Nanobody design against ribonuclease VapC

The target is ribonuclease VapC from Actinomycetes.

Target sequence: MIVIDASAVVDLLVSTGKISTVVAKRIDVEDTVFAPVHFDYEVAKVIRRLFLSQKIDRVRADAAMDALPLLPIARFELLDLLPRVWSLRDNAFTGDALYLALAEKFGCPLVTTDSKLSNTPGHHAVIEYLTA

Starting nanobody, numbered sequentially along the chain: QVQLVESGGRLVQTGGSLRLSCAASGDLSGSLFLGWFRQAPGKEREFVAAILWRSDNTYYADSVAGRFTISRDNAKNTVALQMNSLKPEDTAIYYCAAGLQAFNLDLIDYWGQGTQVTVSS

Predicted starting complex, target first:
Amino acid sequence: MIVIDASAVVDLLVSTGKISTVVAKRIDVEDTVFAPVHFDYEVAKVIRRLFLSQKIDRVRADAAMDALPLLPIARFELLDLLPRVWSLRDNAFTGDALYLALAEKFGCPLVTTDSKLSNTPGHHAVIEYLTA
Amino acid sequence: QVQLVESGGRLVQTGGSLRLSCAASGDLSGSLFLGWFRQAPGKEREFVAAILWRSDNTYYADSVAGRFTISRDNAKNTVALQMNSLKPEDTAIYYCAAGLQAFNLDLIDYWGQGTQVTVSS
């Protein structure tokens, strides 16, 4: 069981580098992968930015957005996480705190490719930072 | 566990048409895209077309857009590539493929054996 963040899933969906294979293998060994539901918004925001800055073309952006709802990732509602998110308010952006709170709640690793999230203090989540 | 079997490759004249078929069997639940790559002699495999097979959304390389059409037969787990206005540059071995991305060869989990398409001048 793992929690996964938007950075790892963006890398899975659009990266042509080895990081996409690293993320794919990490997901493949898990029976259950979770994300808080704001995850979908965050992925869409990054894909849009990559397209508008011409880092990916329209075909790749469209394919990534179409694939996102089909990934084997279970979404978790946010309201039950808010008390813990609020307690983390001094250490983490609210979006990052949702991932940390969910990983703490489930007692499972948070998988990320974002080094900033991996360096966030003040929580009990086990961070699994993936690199190429 | 998953098998992909291509058919339909042959010799055709420039300007002609050809339809390739790919029969998929086994458990495809670990893949999102089914599609076609091609490899000309001395070149790397390149993306041709893909379908997001649970939603029927389609994607094409620029070099084939408007000439090729990928489609799915929902009843038979088959994917077809209709190739029109063929050019000598389309000469290649065409491979059916299934994976998590349509564009990253390292995320293709299953390959067919390939079918030869030759377009004569």

All structures and effects on binding described here are computed, and none has been checked by experiment.

The first variant makes the swap N104D in CDR3, where Asn104 hydrogen-bonds to the target's Ser20 and Ser15 backbone. It underperforms the starting design in silico. Asp104 lies against target Thr16 and forms a salt bridge with Arg60, but both original bonds are lost. Aspartate lacks the amide's donor group, which probably matters more here than the new charge pair.

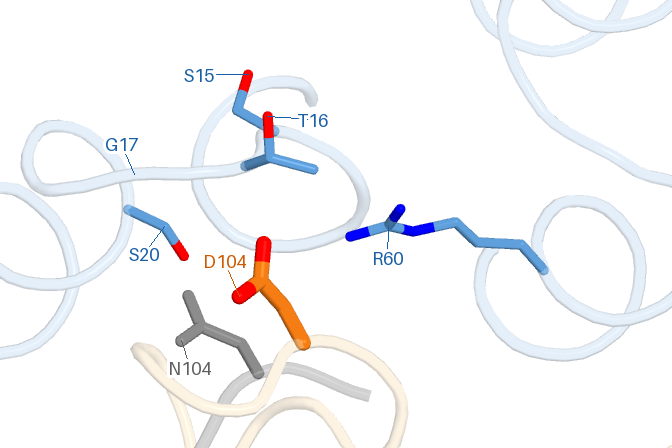
N104D beside target Ser15, Thr16, Ser20 and Arg60, with the old side chain gray, the new one orange and target residues blue. Here and below, any dashes link polar atoms that lie close in one sampled model; some don't hold up in repeat predictions, and the text doesn't count them.

L100E replaces a CDR3 leucine that only grazes target Ala24. The swap is predicted to be very harmful. No reliable binding pose emerges, so the cause is uncertain, though a negative charge may be poorly tolerated there.

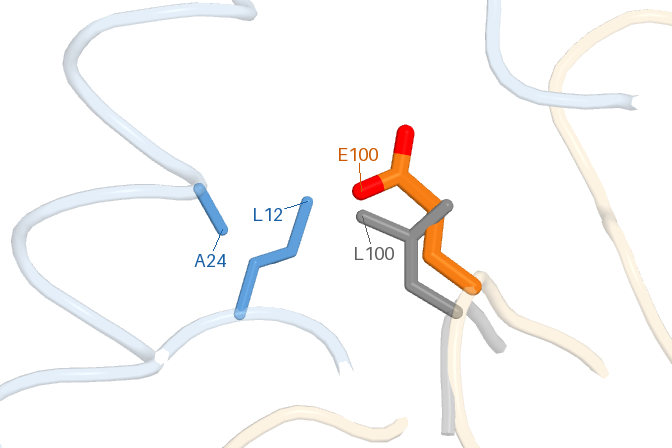
L100E laid onto the earlier design's pose, near target Leu12 and Ala24.

In CDR2, Y59V changes a tyrosine that rests on the target's Val59, Asp62 and Ala63 and hydrogen-bonds to Asp66. This variant underperforms badly in silico and cannot be placed on the target with confidence. A short, branched valine probably cannot cover the stretch of helix that the ring spans.

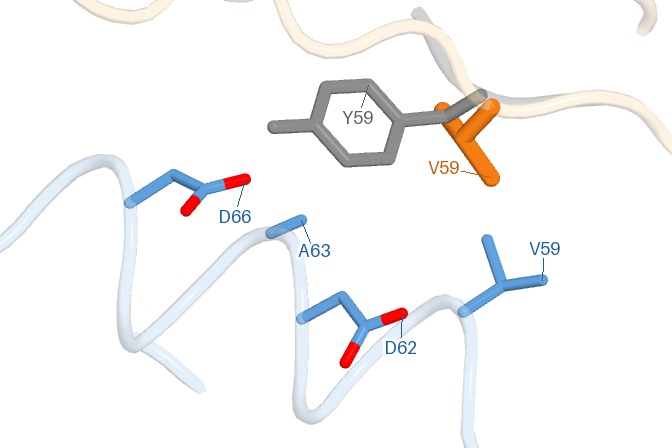
Y59V laid onto the earlier design's pose, with target Val59, Asp62, Ala63 and Asp66.

R54I swaps out a CDR2 arginine that leans on target Leu70. It is predicted to be harmful, leaving the starting sequence as the working design. Ile54 makes no lasting contact, which suggests that reach counts for more than hydrophobicity at this position.

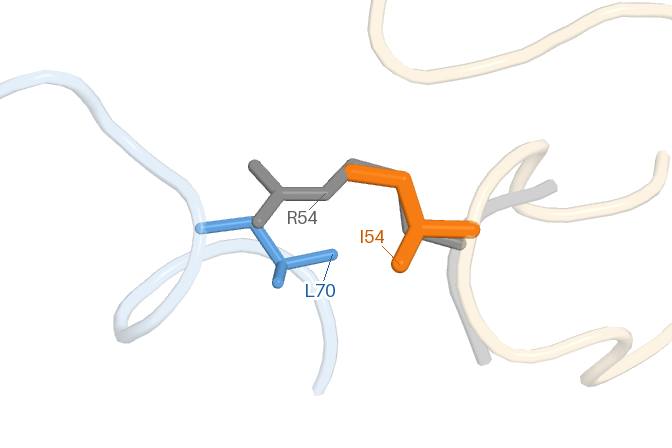
R54I next to target Leu70.

A102L enlarges a CDR3 alanine that has no steady contact with the target. The variant outperforms the start in silico and becomes the working design. Leu102 itself just brushes target Ala63. Binder Asn104 shifts its backbone hydrogen bond from target Ser15 to Gly17, while binder Leu32 and Phe103 lose their packing on target Leu70 and Ala63, respectively. Leucine may settle the loop differently, but these mixed changes do not clearly explain the gain.

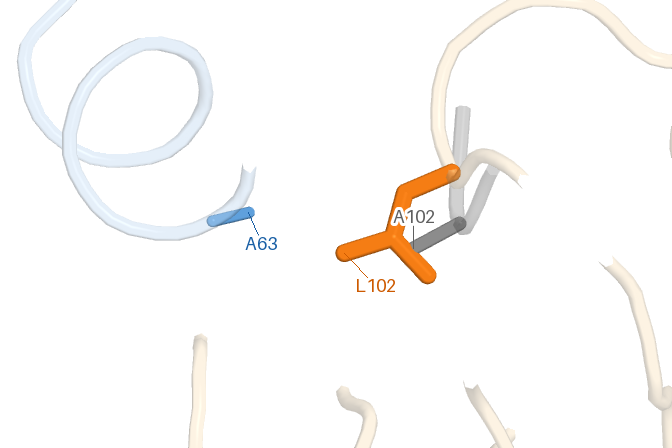
A102L next to target Ala63.

With Leu102 in place, N104L replaces the asparagine that now touches target Thr16 and hydrogen-bonds to Ser20 and the Gly17 backbone. The predicted harm is large. Leu104 still touches Thr16 but can form neither bond. Together with the aspartate result, this suggests that the target loop favors a neutral polar partner, and that similar size is not enough.

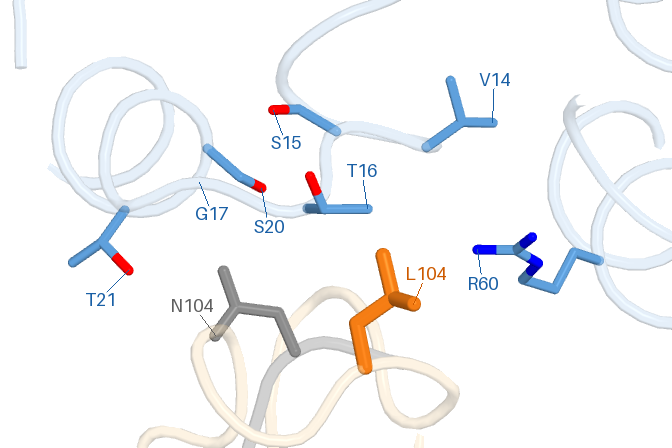
N104L among target Ser15, Thr16, Gly17 and Ser20.

L52W puts tryptophan where CDR2's Leu52 sits against target Asp66 and Leu70. In silico it underperforms the working design by a wide margin. Trp52 lies on target Ala63 and Asp66, and binder Phe33 loses its hold on Ala63 and Ala67. Binder Leu32, Asn57 and Tyr59 pick up packing on target Leu70, Asp66 and Val59, respectively. The bulky indole probably crowds Phe33 off the helix, at a cost those additions do not repay.

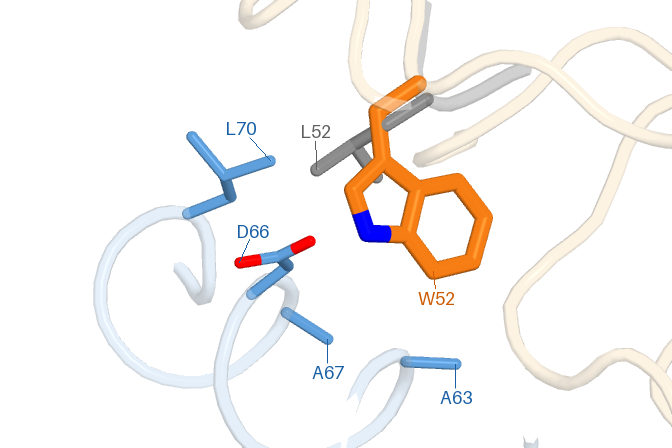
L52W with target Ala63, Asp66, Ala67 and Leu70.

W53V+D109N pairs a CDR2 swap with a CDR3 swap, at residues that do not consistently touch the target. The pair is predicted to be helpful, and both swaps join the working design. Neither new residue makes a steady contact either, but binder Asn104 regains its bond to the target's Ser15 backbone. An indirect effect on loop shape is plausible, and neither swap can be credited alone.

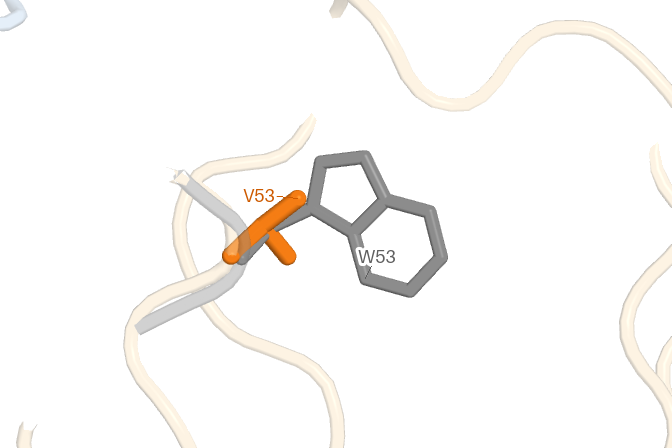
W53V, with no target residue close enough to be drawn.

L100R+L107F alters two CDR3 leucines: Leu100, which skims target Ala24, and Leu107, which rests on Ser20 and Thr21. The combination underperforms heavily in silico. Arg100 presses on target Ala24 and forms a salt bridge with Asp28, and Phe107 keeps the leucine's partners, but binder Asn104 loses its bond to the target's Gly17 backbone. The larger side chains may push CDR3 out of position, though their separate effects are unknown.

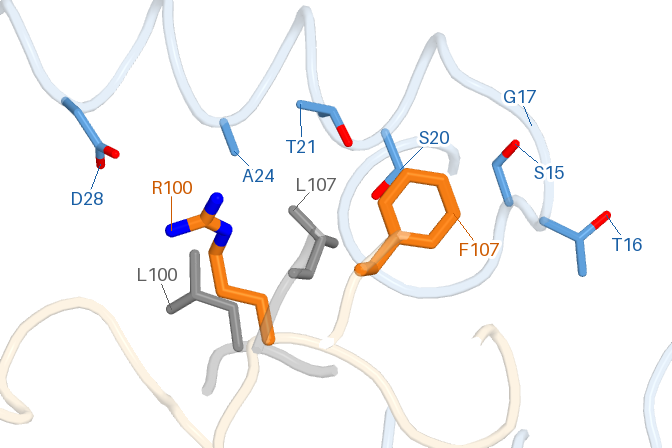
L100R+L107F with target Gly17, Ser20, Thr21, Ala24 and Asp28.

S55G removes the side chain of a CDR2 serine with no stable target contact. This variant outperforms the working design in silico and takes its place. Gly55 has no steady contact either, while nearby binder Asn57 gains packing against target Asp66. Glycine's backbone freedom may let the CDR2 turn sit more comfortably by the helix.

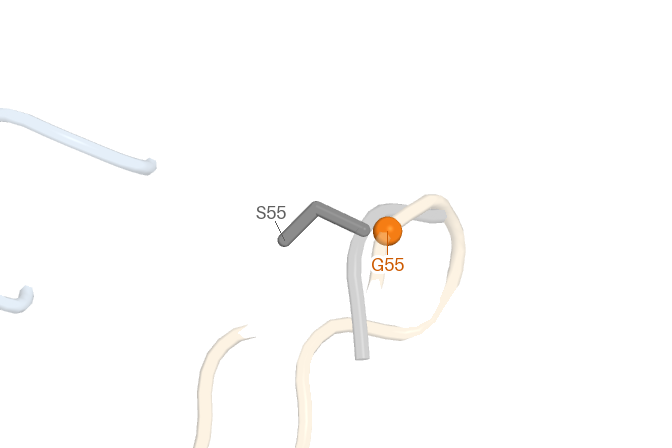
S55G, with no target residue near enough to be shown.

R54K+L102A changes Arg54, which by now hydrogen-bonds to the backbone of target Leu70, and reverts Leu102, which lightly touches target Ala63. Together the swaps are predicted to be harmful. Lys54 touches Leu70 without the bond, and Ala102 has no steady partner. Binder Asn104 also loses its packing on target Thr16 and its bonds to the Thr16 and Gly17 backbones. That fits the idea that Leu102 helps position CDR3, although the lysine may share the blame.

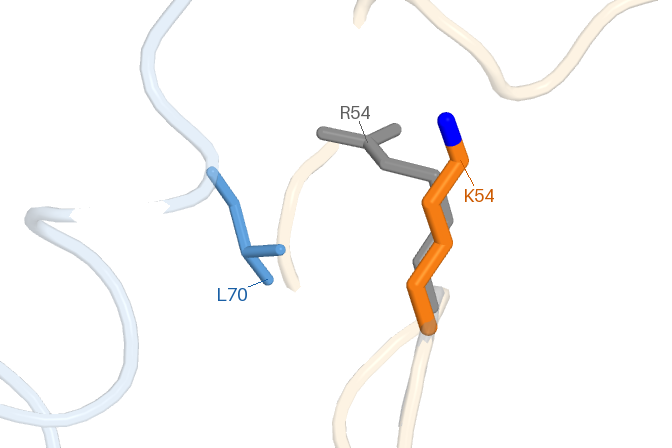
R54K next to target Leu70.

D106R reverses the charge of a CDR3 aspartate in marginal contact with target Thr21. It underperforms in silico. The nanobody adopts a different pose, with Arg106 just reaching target Asp31. The positive charge may draw the loop toward that acidic residue, but so faint a contact is thin evidence.

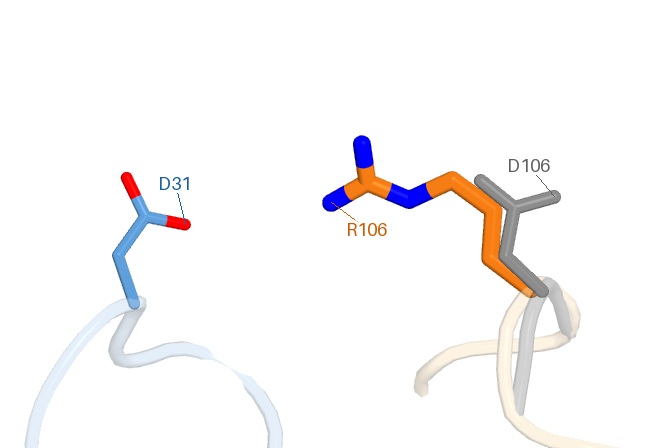
D106R near target Asp31, with the old binder laid onto the new pose.

L52F+Y59D changes two CDR2 residues. Leu52 lies on target Asp66 and Leu70, while Tyr59 covers Asp62, Ala63 and Asp66 and hydrogen-bonds to the last of these. The pair is predicted to be severely harmful, and no dependable pose results. Asp59 would remove the ring and put a negative charge beside the target's aspartates, and Phe52 may crowd the site as tryptophan seems to. Either could be responsible.

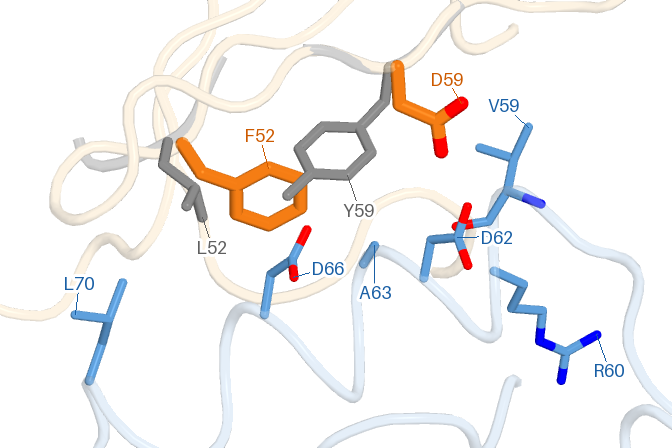
L52F+Y59D laid onto the earlier design's pose, with target Asp62, Ala63, Asp66 and Leu70.

L32Y+Q101K replaces CDR1's Leu32, which touches target Leu70, and CDR3's Gln101, which hydrogen-bonds to the target's Leu12 and Ser15 backbones and nestles against Leu13 and Val14. This variant greatly underperforms in silico. The pose changes, with Tyr32 on target Pro72 and Lys101 lying against target Asp28 and bonding to the Asp28 and Glu30 backbones. Losing the glutamine's amide may release CDR3 from its site, but the tyrosine's effect cannot be separated out.

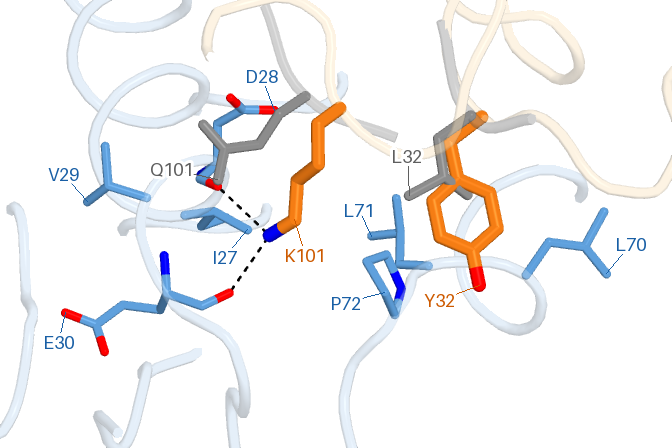
L32Y+Q101K with target Asp28, Glu30, Leu70 and Pro72, the old binder laid onto the new pose.

Y59F removes the hydroxyl from binder Tyr59, which hydrogen-bonds to target Asp66 and lies across Asp62, Ala63 and Asp66. The swap is predicted to be neutral, and the working design keeps its tyrosine. Phe59 retains the packing without the hydrogen bond. Set beside the valine result, this suggests that the aromatic ring supplies most of the position's value.

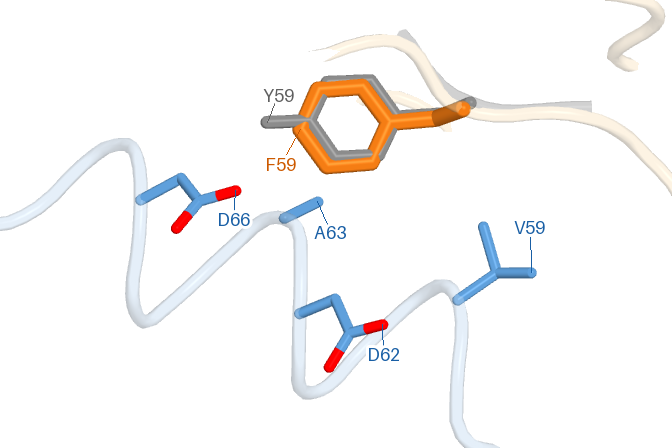
Y59F with target Val59, Asp62, Ala63 and Asp66.

The best design overall carries W53V+S55G+A102L+D109N. It far outperforms the start in silico, and its interface is predicted with confidence.

Final sequence: QVQLVESGGRLVQTGGSLRLSCAASGDLSGSLFLGWFRQAPGKEREFVAAILVRGDNTYYADSVAGRFTISRDNAKNTVALQMNSLKPEDTAIYYCAAGLQLFNLDLINYWGQGTQVTVSS

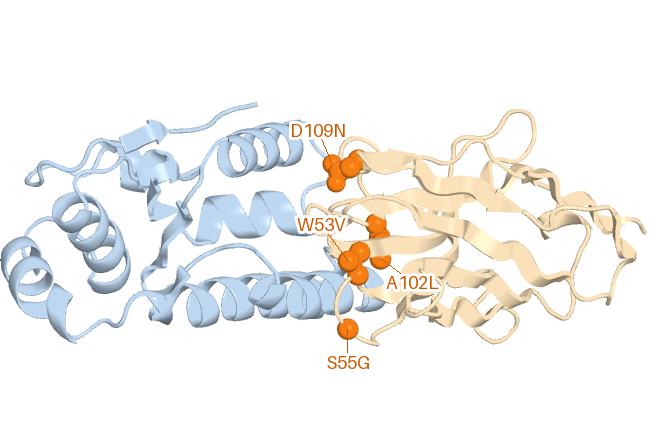
The final complex, with the target pale blue, the binder pale orange and the side chains that differ from the start as orange spheres.

The predictions favor a binder that engages two parts of VapC. Along the target segment from Leu12 to Thr21, they favor neutral amides in CDR3: Gln101 bonds to the backbone of target Leu12 and Ser15, and Asn104 bonds to target Ser20 and the backbone from Ser15 to Gly17. Binder Leu107 covers target Ser20 and Thr21, and binder Leu102 seems to support the loop indirectly.

Along the target helix from Val59 to Leu70, the predictions favor an aromatic ring at binder position 59, a medium-sized leucine at 52 and a long arginine at 54, with glycine at 55 in the adjoining turn. Binder Leu32, Phe33, Asn57 and Phe103 complete this face, though none is varied on its own.

The changes to avoid, by these predictions, are aspartate or leucine at binder position 104, loss of the ring at 59, tryptophan at 52, isoleucine at 54, glutamate at 100 and arginine at 106. A new salt bridge is no assurance of better predicted binding: both variants that gain one also lose hydrogen bonding from position 104 to the target loop, and both underperform in silico.